# Substitutions in a nanobody designed against a putative pterin-4-alpha-carbinolamine dehydratase

The target was a putative pterin-4-alpha-carbinolamine dehydratase from Actinomycetota.

Target sequence: MRRGWRTRGTRSDYLSDALAVLGGWTQDGVQLKRVLLCDDSQHADLTERIKVAADTLHVRPQINRTDGHTQILLGTPDGDPITDGDVTLAARIEDAYRTVVGPH

Starting nanobody, numbered sequentially rather than by an antibody scheme: QVKLEESGGGLVQAGRSLRLSCAASEHNLNDLSMGWFRQAPGKERESVAVIRRYSGRTSYADSVKGRFTISRDNAKKTLYLQMNSLKPEDTAVYYCAALHVPPGYTLSWGQGTQVTVSS

The two are predicted to dock like this:
């Protein structure tokens, strides 16, 4: 089953549109990906902030450190649909990044 | 909920320019992520350009990069889309969208403005 941030149905269209307006999130297979430039200390701070937000939202993002960036994946490798919680977390991640790194 | 109203659409020859406007009820556009979407007949709505809240960082669809520019004027509470070097494939209804974020999120849409590009 092919998946991505674009899904079917009225609720799925709303979630996809919200992510598009939020910006910065791209499709990586069946998951959504965000890649954020930051140093090691910023990565640690960002990771902690994301984990707190994710716990509150009952969402389990994948967070990795790669080559001067923090990589965040939303959704599951088996392609479960993106949820309201995923979109809310994506927005919280953008706010956390701004707090950690400053205006961008 | 933010109230949005688009204007500036019309019929234009290929190679020419148009500027779309989106008047917003919110008094501080910096608190909104905003964007332009378009929908051509028989096609799905697609994102065209986005400007992010606070930073003002912009993103564009590949098909419009270098030709379209999104901007905002907070004093006028207006989002703009400058569309240069228009092509027939740019023909669509253009929609303004705004995302008001945390503690939850709310996506608001305008009613749309028609852009028709003749060859």
């Amino acid at each position: 089953m092919r998946r991505g941030w674009r899904t079917r149905g009225t609720r799925s269209d709303y979630l996809s549109d919200a992510l598009a307006v939020l910006g910065g999130w791209t499709q990586d297979g069946v998951q959504l990906k965000r890649v954020l430039l930051c140093d090691d200390s910023q990565h640690a701070d960002l990771t902690e902030r994301i984990k707190v937000a994710a716990d509150t939202l009952h969402v389990r993002p994948q967070i990795n450190r790669t080559d001067g960036h923090t990589q965040i994946l939303l959704g599951t490798p088996d392609g479960d649909p993106i949820t309201d919680g995923d979109v809310t977390l994506a927005a919280r991640i953008e706010d956390a990044y701004r707090t950690v790194v400053g205006p961008h | 909920q933010v109230k949005l109203e688009e204007s500036g659409g019309g019929l234009v020859q290929a190679g020419r320019s148009l500027r779309l406007s989106c008047a917003a009820s919110e008094h501080n556009l910096n608190d909104l992520s905003m964007g332009w979407f378009r929908q051509a007949p028989g096609k799905e709505r697609e994102s065209v350009a986005v400007i992010r809240r606070y930073s003002g960082r912009t993103s564009y669809a590949d098909s419009v990069k270098g030709r379209f520019t999104i901007s905002r004027d907070n004093a006028k509470k207006t989002l703009y889309l400058q569309m240069n070097s228009l092509k027939p494939e740019d023909t669509a209804v253009y929609y303004c969208a705004a995302l008001h974020v945390p503690p939850g999120y709310t996506l608001s849409w305008g009613q749309g403005t028609q852009v028709t590009v003749s060859s």

All structures and effects on binding described here were computed, and none was measured.

(1) The first variant carried Y105->L in CDR3, where the tyrosine had lain against the target's helical residues Y14, A18, V87 and T88 and hydrogen-bonded to D84. When it came to this substitution, predicted binding got better, and the variant became the working design. Leucine kept only the contact with V87. Elsewhere, binder R52 gained a hydrogen bond to the target's G23 backbone and a salt bridge with E94, while binder P103 lost its backbone hydrogen bond to target R92. A smaller nonpolar side chain may have let the loops settle more favorably, even at the cost of local contacts.

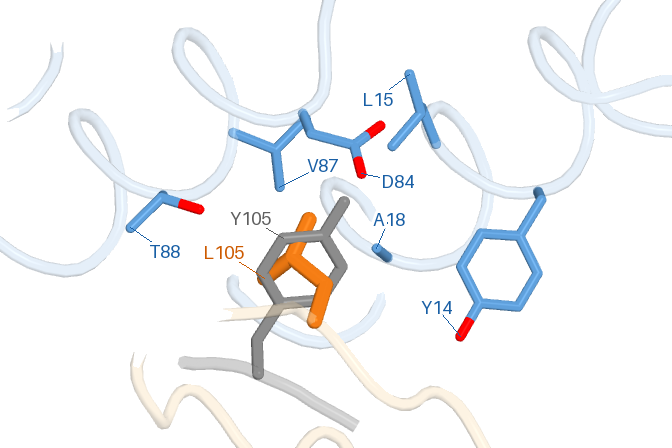
Y105->L is shown with the old side chain in gray, the new one in orange, and target residues including Y14, A18, D84, V87 and T88 in blue. Throughout, dashed lines are the polar contacts of just the one model drawn; the discussion ignores those that don't recur across predictions.

(2) V101->T altered a CDR3 valine that rested on A91 in a target helix. On this substitution, predicted binding suffered greatly, and valine was retained. The variant could not be placed reliably on the target, so its contacts were unknown. Threonine resembles valine in shape but has a hydroxyl in place of a methyl group, which suggested that this patch tolerated a polar group poorly.

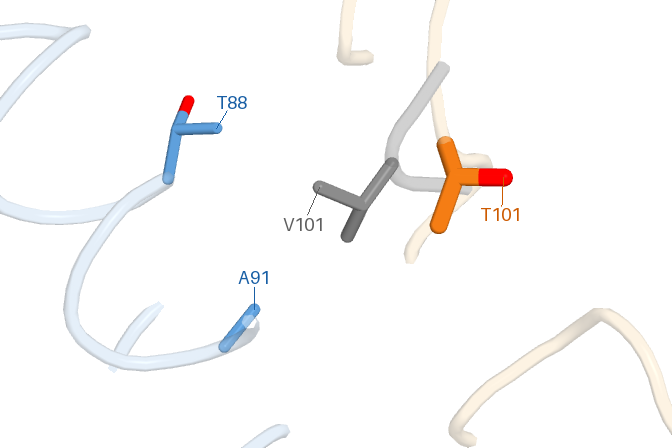
V101->T is overlaid on the earlier design's pose, beside target T88 and A91.

(3) R52->A removed a CDR2 arginine that hydrogen-bonded to the backbone of target G23 and paired with E94, but also lay near the target's positively charged R34. Following the substitution, modelled binding was enhanced, and A52 entered the working design. Alanine had no persistent partner on the target, while binder L99 regained a contact with target L22 that had been lost in variant 1. Relief of charge repulsion may have outweighed the polar bonds given up.

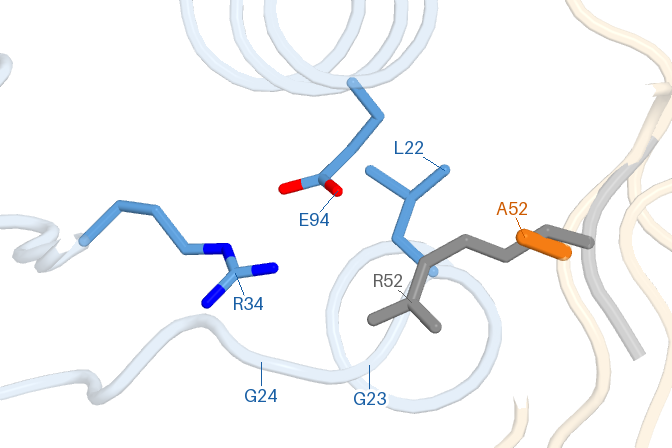
R52->A is shown with target L22, G23, G24, R34 and E94.

(4) P102->S replaced a CDR3 proline that had no lasting contact with the target. Computed affinity after the substitution was improved, and it was carried forward. Serine likewise stayed off the target, but binder V101 now reached target T88 and binder L105 reached D84. Because proline restricts the backbone, its removal plausibly allowed the loop to present these neighbors better.

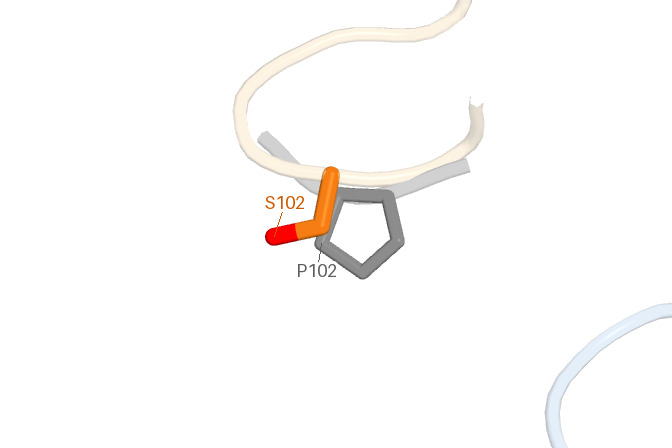
P102->S is shown with no target residue near enough to be drawn.

(5) T106->V changed a CDR3 threonine that only grazed target Y14. Predicted affinity for this variant went down sharply, and T106 stayed. No dependable bound arrangement emerged, and so marginal a contact did not explain the loss. The hydroxyl may have supported the loop's conformation or favored exposure to water.

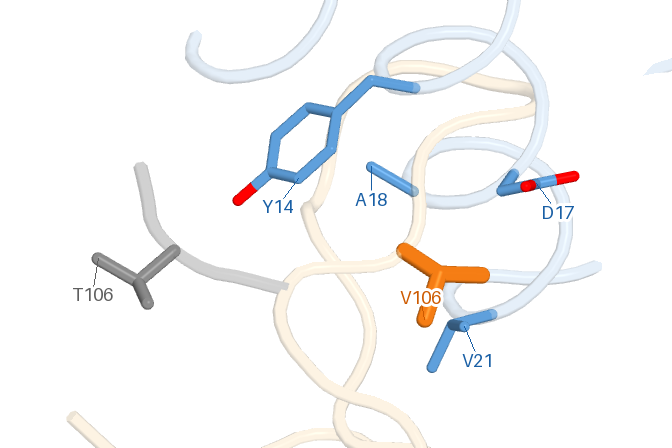
T106->V is superimposed on the earlier design's pose, with target Y14, D17, A18 and V21.

(6) R57->S shortened a CDR2 arginine that leaned on target H104 and sat close to the like charge of target R34. Predicted binding by this variant surpassed that of the working design, which it replaced. Serine lay against the target's helical R98 and formed a hydrogen bond with it. As at position 52, taking a positive charge away from R34 probably helped, although this effect could not be separated from that of the new bond.

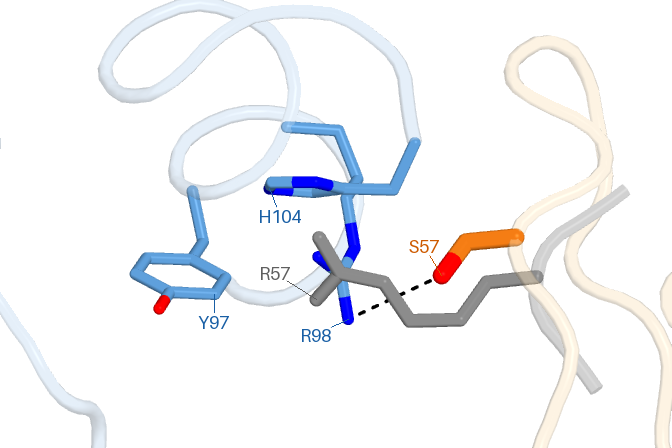
R57->S is shown with target Y97, R98 and H104.

(7) R53->L exchanged the CDR2 arginine that formed a salt bridge with D95 on a target helix. With this substitution, binding was predicted to get much worse, and arginine was kept. Leucine found no stable partner, and packing was lost between binder S57 and target R98 and between binder V101 and target T88. New contacts from binder S33 to target V21 apparently could not make up for leaving the aspartate without its opposite charge.

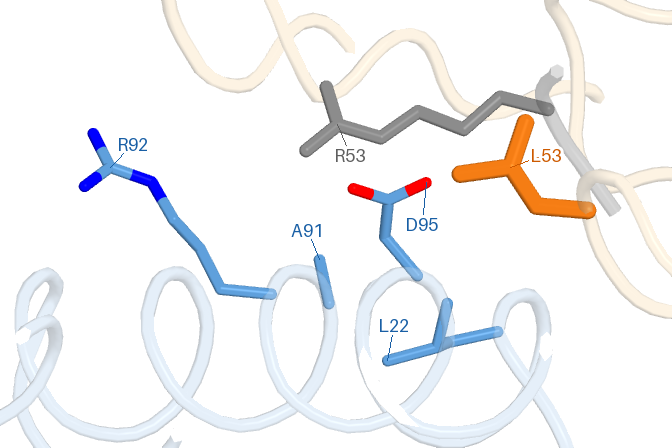
R53->L is shown with target L22, A91, R92 and D95.

(8) R53->H placed histidine at the same site, again replacing the partner of target D95. Modelled binding suffered severely, and the working design stood. Histidine lay against target E94 instead, and the nanobody shifted, losing the contacts of its framework residues R45 and Y95 with target W5 and of its V101 with T88. Being shorter and mostly uncharged, histidine was probably unable to hold CDR2 as arginine had.

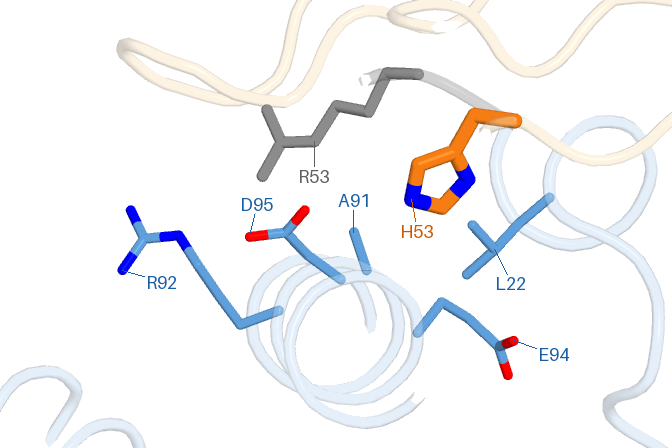
R53->H appears beside target L22, A91, R92, E94 and D95.

(9) L105->F put an aromatic ring in place of the CDR3 leucine that touched target V87. Following the substitution, computed binding was reduced, so leucine remained. Phenylalanine spread across target Y14, L15, A18, D84 and V87, but binder V50, Y54 and S55 lost their respective contacts with V21, D95 and R98, and Y54 moved onto R98. Accommodating the ring may have disturbed the fit of CDR2, so that broader local packing brought no net benefit.

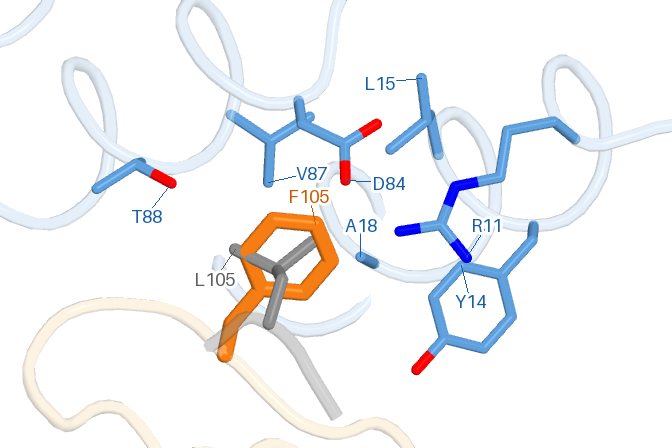
L105->F is shown among target residues including Y14, L15, A18, D84 and V87.

(10) R53->K substituted another positively charged residue for the arginine paired with target D95. Expected affinity after the substitution was greatly reduced, and the variant was set aside. Lysine still formed the salt bridge, yet binder Y54 moved from D95 to target R98, which lost its contact with binder S55 and its hydrogen bond with S57. Charge alone therefore seemed insufficient, and the reach and flat guanidinium group of arginine may have positioned the rest of the loop.

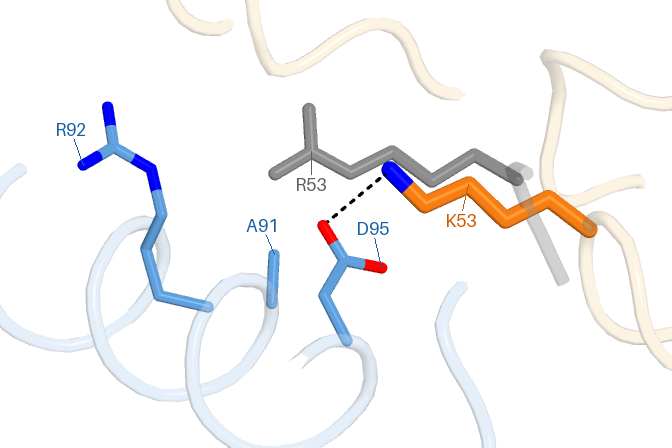
R53->K is shown with target A91, R92 and D95.

(11) S55->P altered a CDR2 serine that rested against target R98. Predicted affinity for this variant went down, and serine was retained. Proline still touched R98, but binder S57 lost both its hydrogen bond and its packing there, and binder Y54 left target D95. The constrained backbone probably changed how the neighboring side chains met the helix.

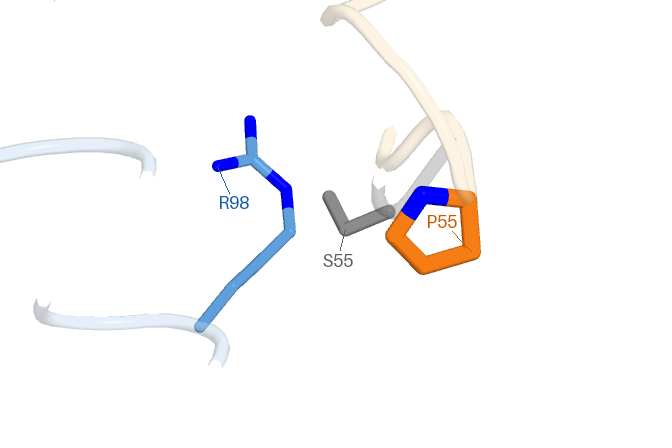
S55->P appears beside target R98.

(12) R53->P introduced proline where the binder's arginine had bridged to target D95. Computed binding by this variant trailed far behind that of the working design, which was left unchanged. Proline only brushed target D95 and R98, and binder Y54 and S57 lost their respective holds on those residues. The result was consistent with a specific need for arginine, perhaps compounded here by backbone strain.

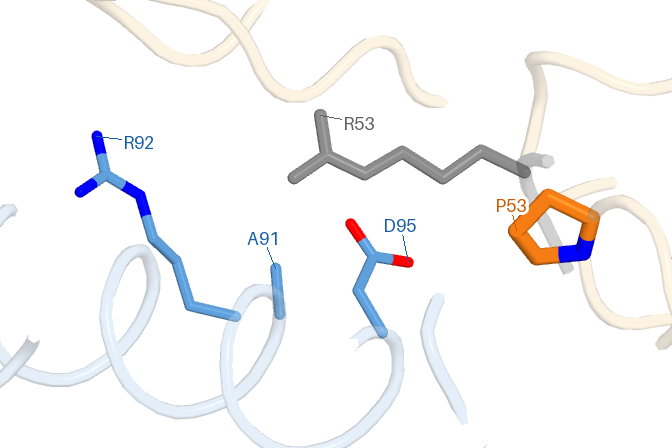
R53->P is drawn with target A91, R92 and D95.

(13) L105->Y restored the starting tyrosine in place of the leucine that contacted target V87. When it came to this reversion, predicted binding got much worse, and it was not adopted. Tyrosine covered target Y14, A18, D84 and V87 and recovered its hydrogen bond to D84, but binder Y54 parted from target D95 and binder S57 from R98. As with phenylalanine, a large ring in CDR3 appeared to gain its contacts at the expense of CDR2.

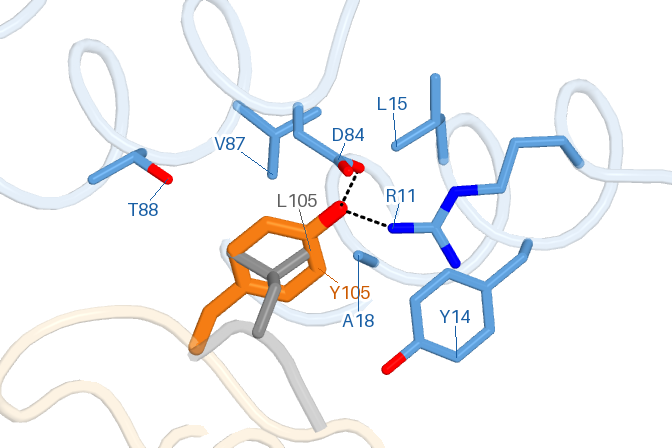
L105->Y is shown among target residues including Y14, A18, D84, V87 and T88.

(14) S33->G removed a CDR1 side chain that lay at the edge of contact with target V21 and L22. On this substitution, modelled binding suffered, and S33 stayed. Glycine only skimmed V21. Binder R53 gained a hydrogen bond to the target's A91 backbone, but binder Y54 moved from D95 to R98, which lost its contact with binder S55 and its hydrogen bond with S57. Serine may thus have acted indirectly, steadying the adjacent loop better than flexible glycine could.

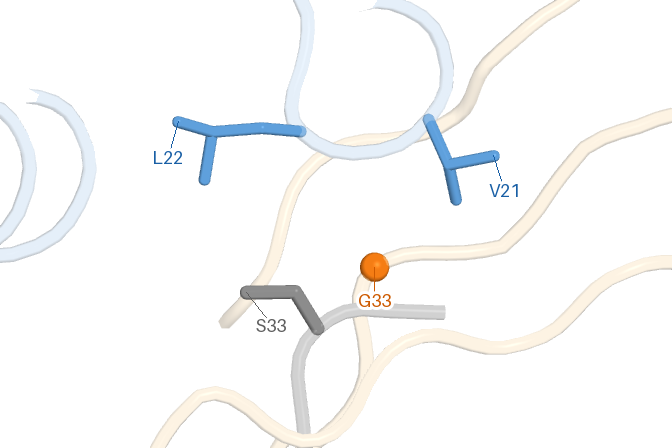
S33->G is shown with target V21 and L22.

(15) L99->A truncated a CDR3 leucine that covered the target's nonpolar helical residues A18, V21 and L22. Following the substitution, predicted binding was greatly reduced, and leucine was kept. Alanine reached only V21, while binder S57 lost its hold on target R98 and binder V101 left T88. Although binder S33 and L105 picked up contacts with V21 and A18 respectively, the small side chain probably left this hydrophobic patch underfilled.

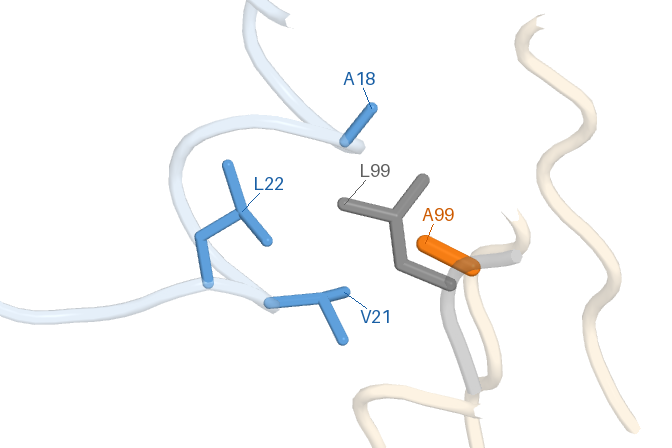
L99->A appears beside target A18, V21 and L22.

(16) A97->Y enlarged a residue at the base of CDR3 that had made only glancing contact with target V21. Computed affinity after the substitution was much lower, and alanine was retained. Tyrosine pressed against target D17 and V21, but in the binder's framework W109 lost contact with target W5 and D17, and R45 also left W5. The ring most likely intruded on space that the framework needed to approach the target.

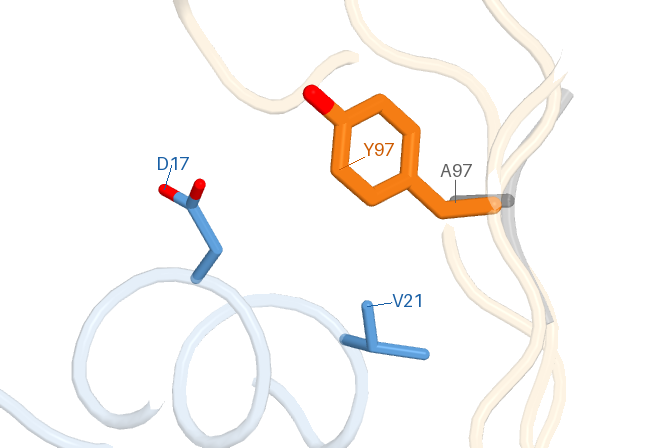
A97->Y is shown with target D17 and V21.

(17) L105->K placed a charged side chain where the CDR3 leucine had met target V87. Predicted affinity for this variant fell steeply, and the working design was unchanged. Lysine scarcely touched target D84 and formed no salt bridge with it. The nanobody shifted, and its Y54, S57 and V101 lost their packing against target D95, R98 and T88 respectively. Despite the nearby aspartate, this largely nonpolar site seemed ill suited to a positive charge.

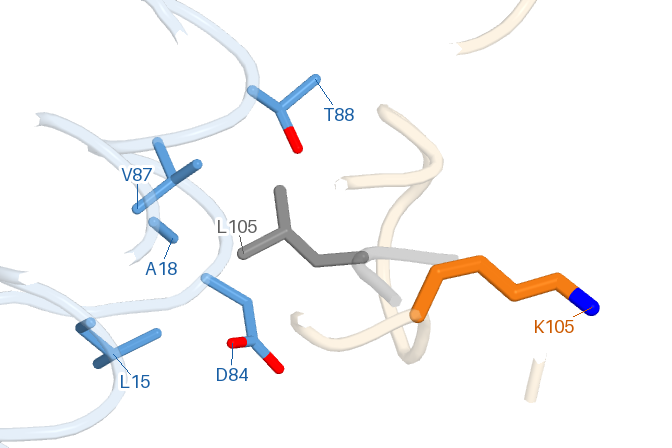
L105->K is drawn with target L15, A18, D84, V87 and T88.

The best design overall was variant 6, which carried R52->A/R57->S/P102->S/Y105->L. It was predicted to bind far better than the starting nanobody, and its interface was modelled with confidence.

Final sequence: QVKLEESGGGLVQAGRSLRLSCAASEHNLNDLSMGWFRQAPGKERESVAVIARYSGSTSYADSVKGRFTISRDNAKKTLYLQMNSLKPEDTAVYYCAALHVSPGLTLSWGQGTQVTVSS

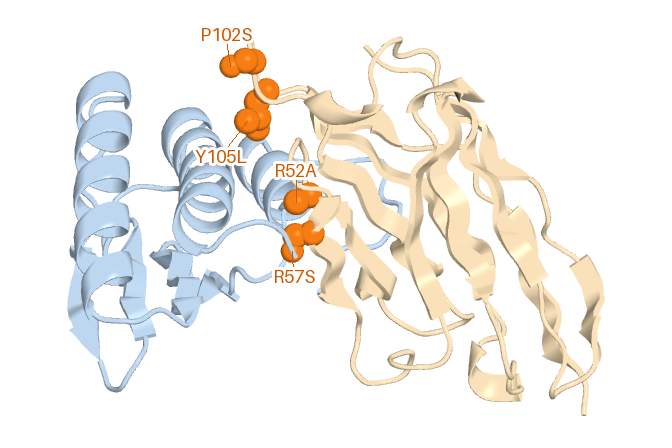
The whole final complex is shown with the target in pale blue, the binder in pale orange, and side chains that differ from the start as orange spheres.

Taken together, the predictions favored a binder that covered the target's helices with aliphatic CDR3 side chains: L99 on A18, V21 and L22, V101 on T88 and A91, and L105 on V87. Binder L107 added packing on Y14, D17 and A18 and a backbone hydrogen bond to Y14. Binder F37, V50, Y95 and W109 extended the interface over target W5, D17, A20 and V21, and binder R45 formed a salt bridge with D17, although neither these residues nor L107 were varied. In CDR2, the predictions favored arginine specifically at 53, paired with target D95, and serines at 55 and 57 against target R98. Among the binder's supporting positions, they preferred alanine at 52 and 97, serine at 33 and 102, and threonine at 106.

The predictions disfavored arginine at binder positions 52 and 57 near target R34, proline at 53, 55 or 102, glycine at 33, bulk at 97, truncation at 99, a hydroxyl at 101, and an aromatic ring or lysine at 105. Additional contacts at one position were a poor guide to predicted affinity, which appeared to depend more on CDR2, CDR3 and the framework all meeting the target together.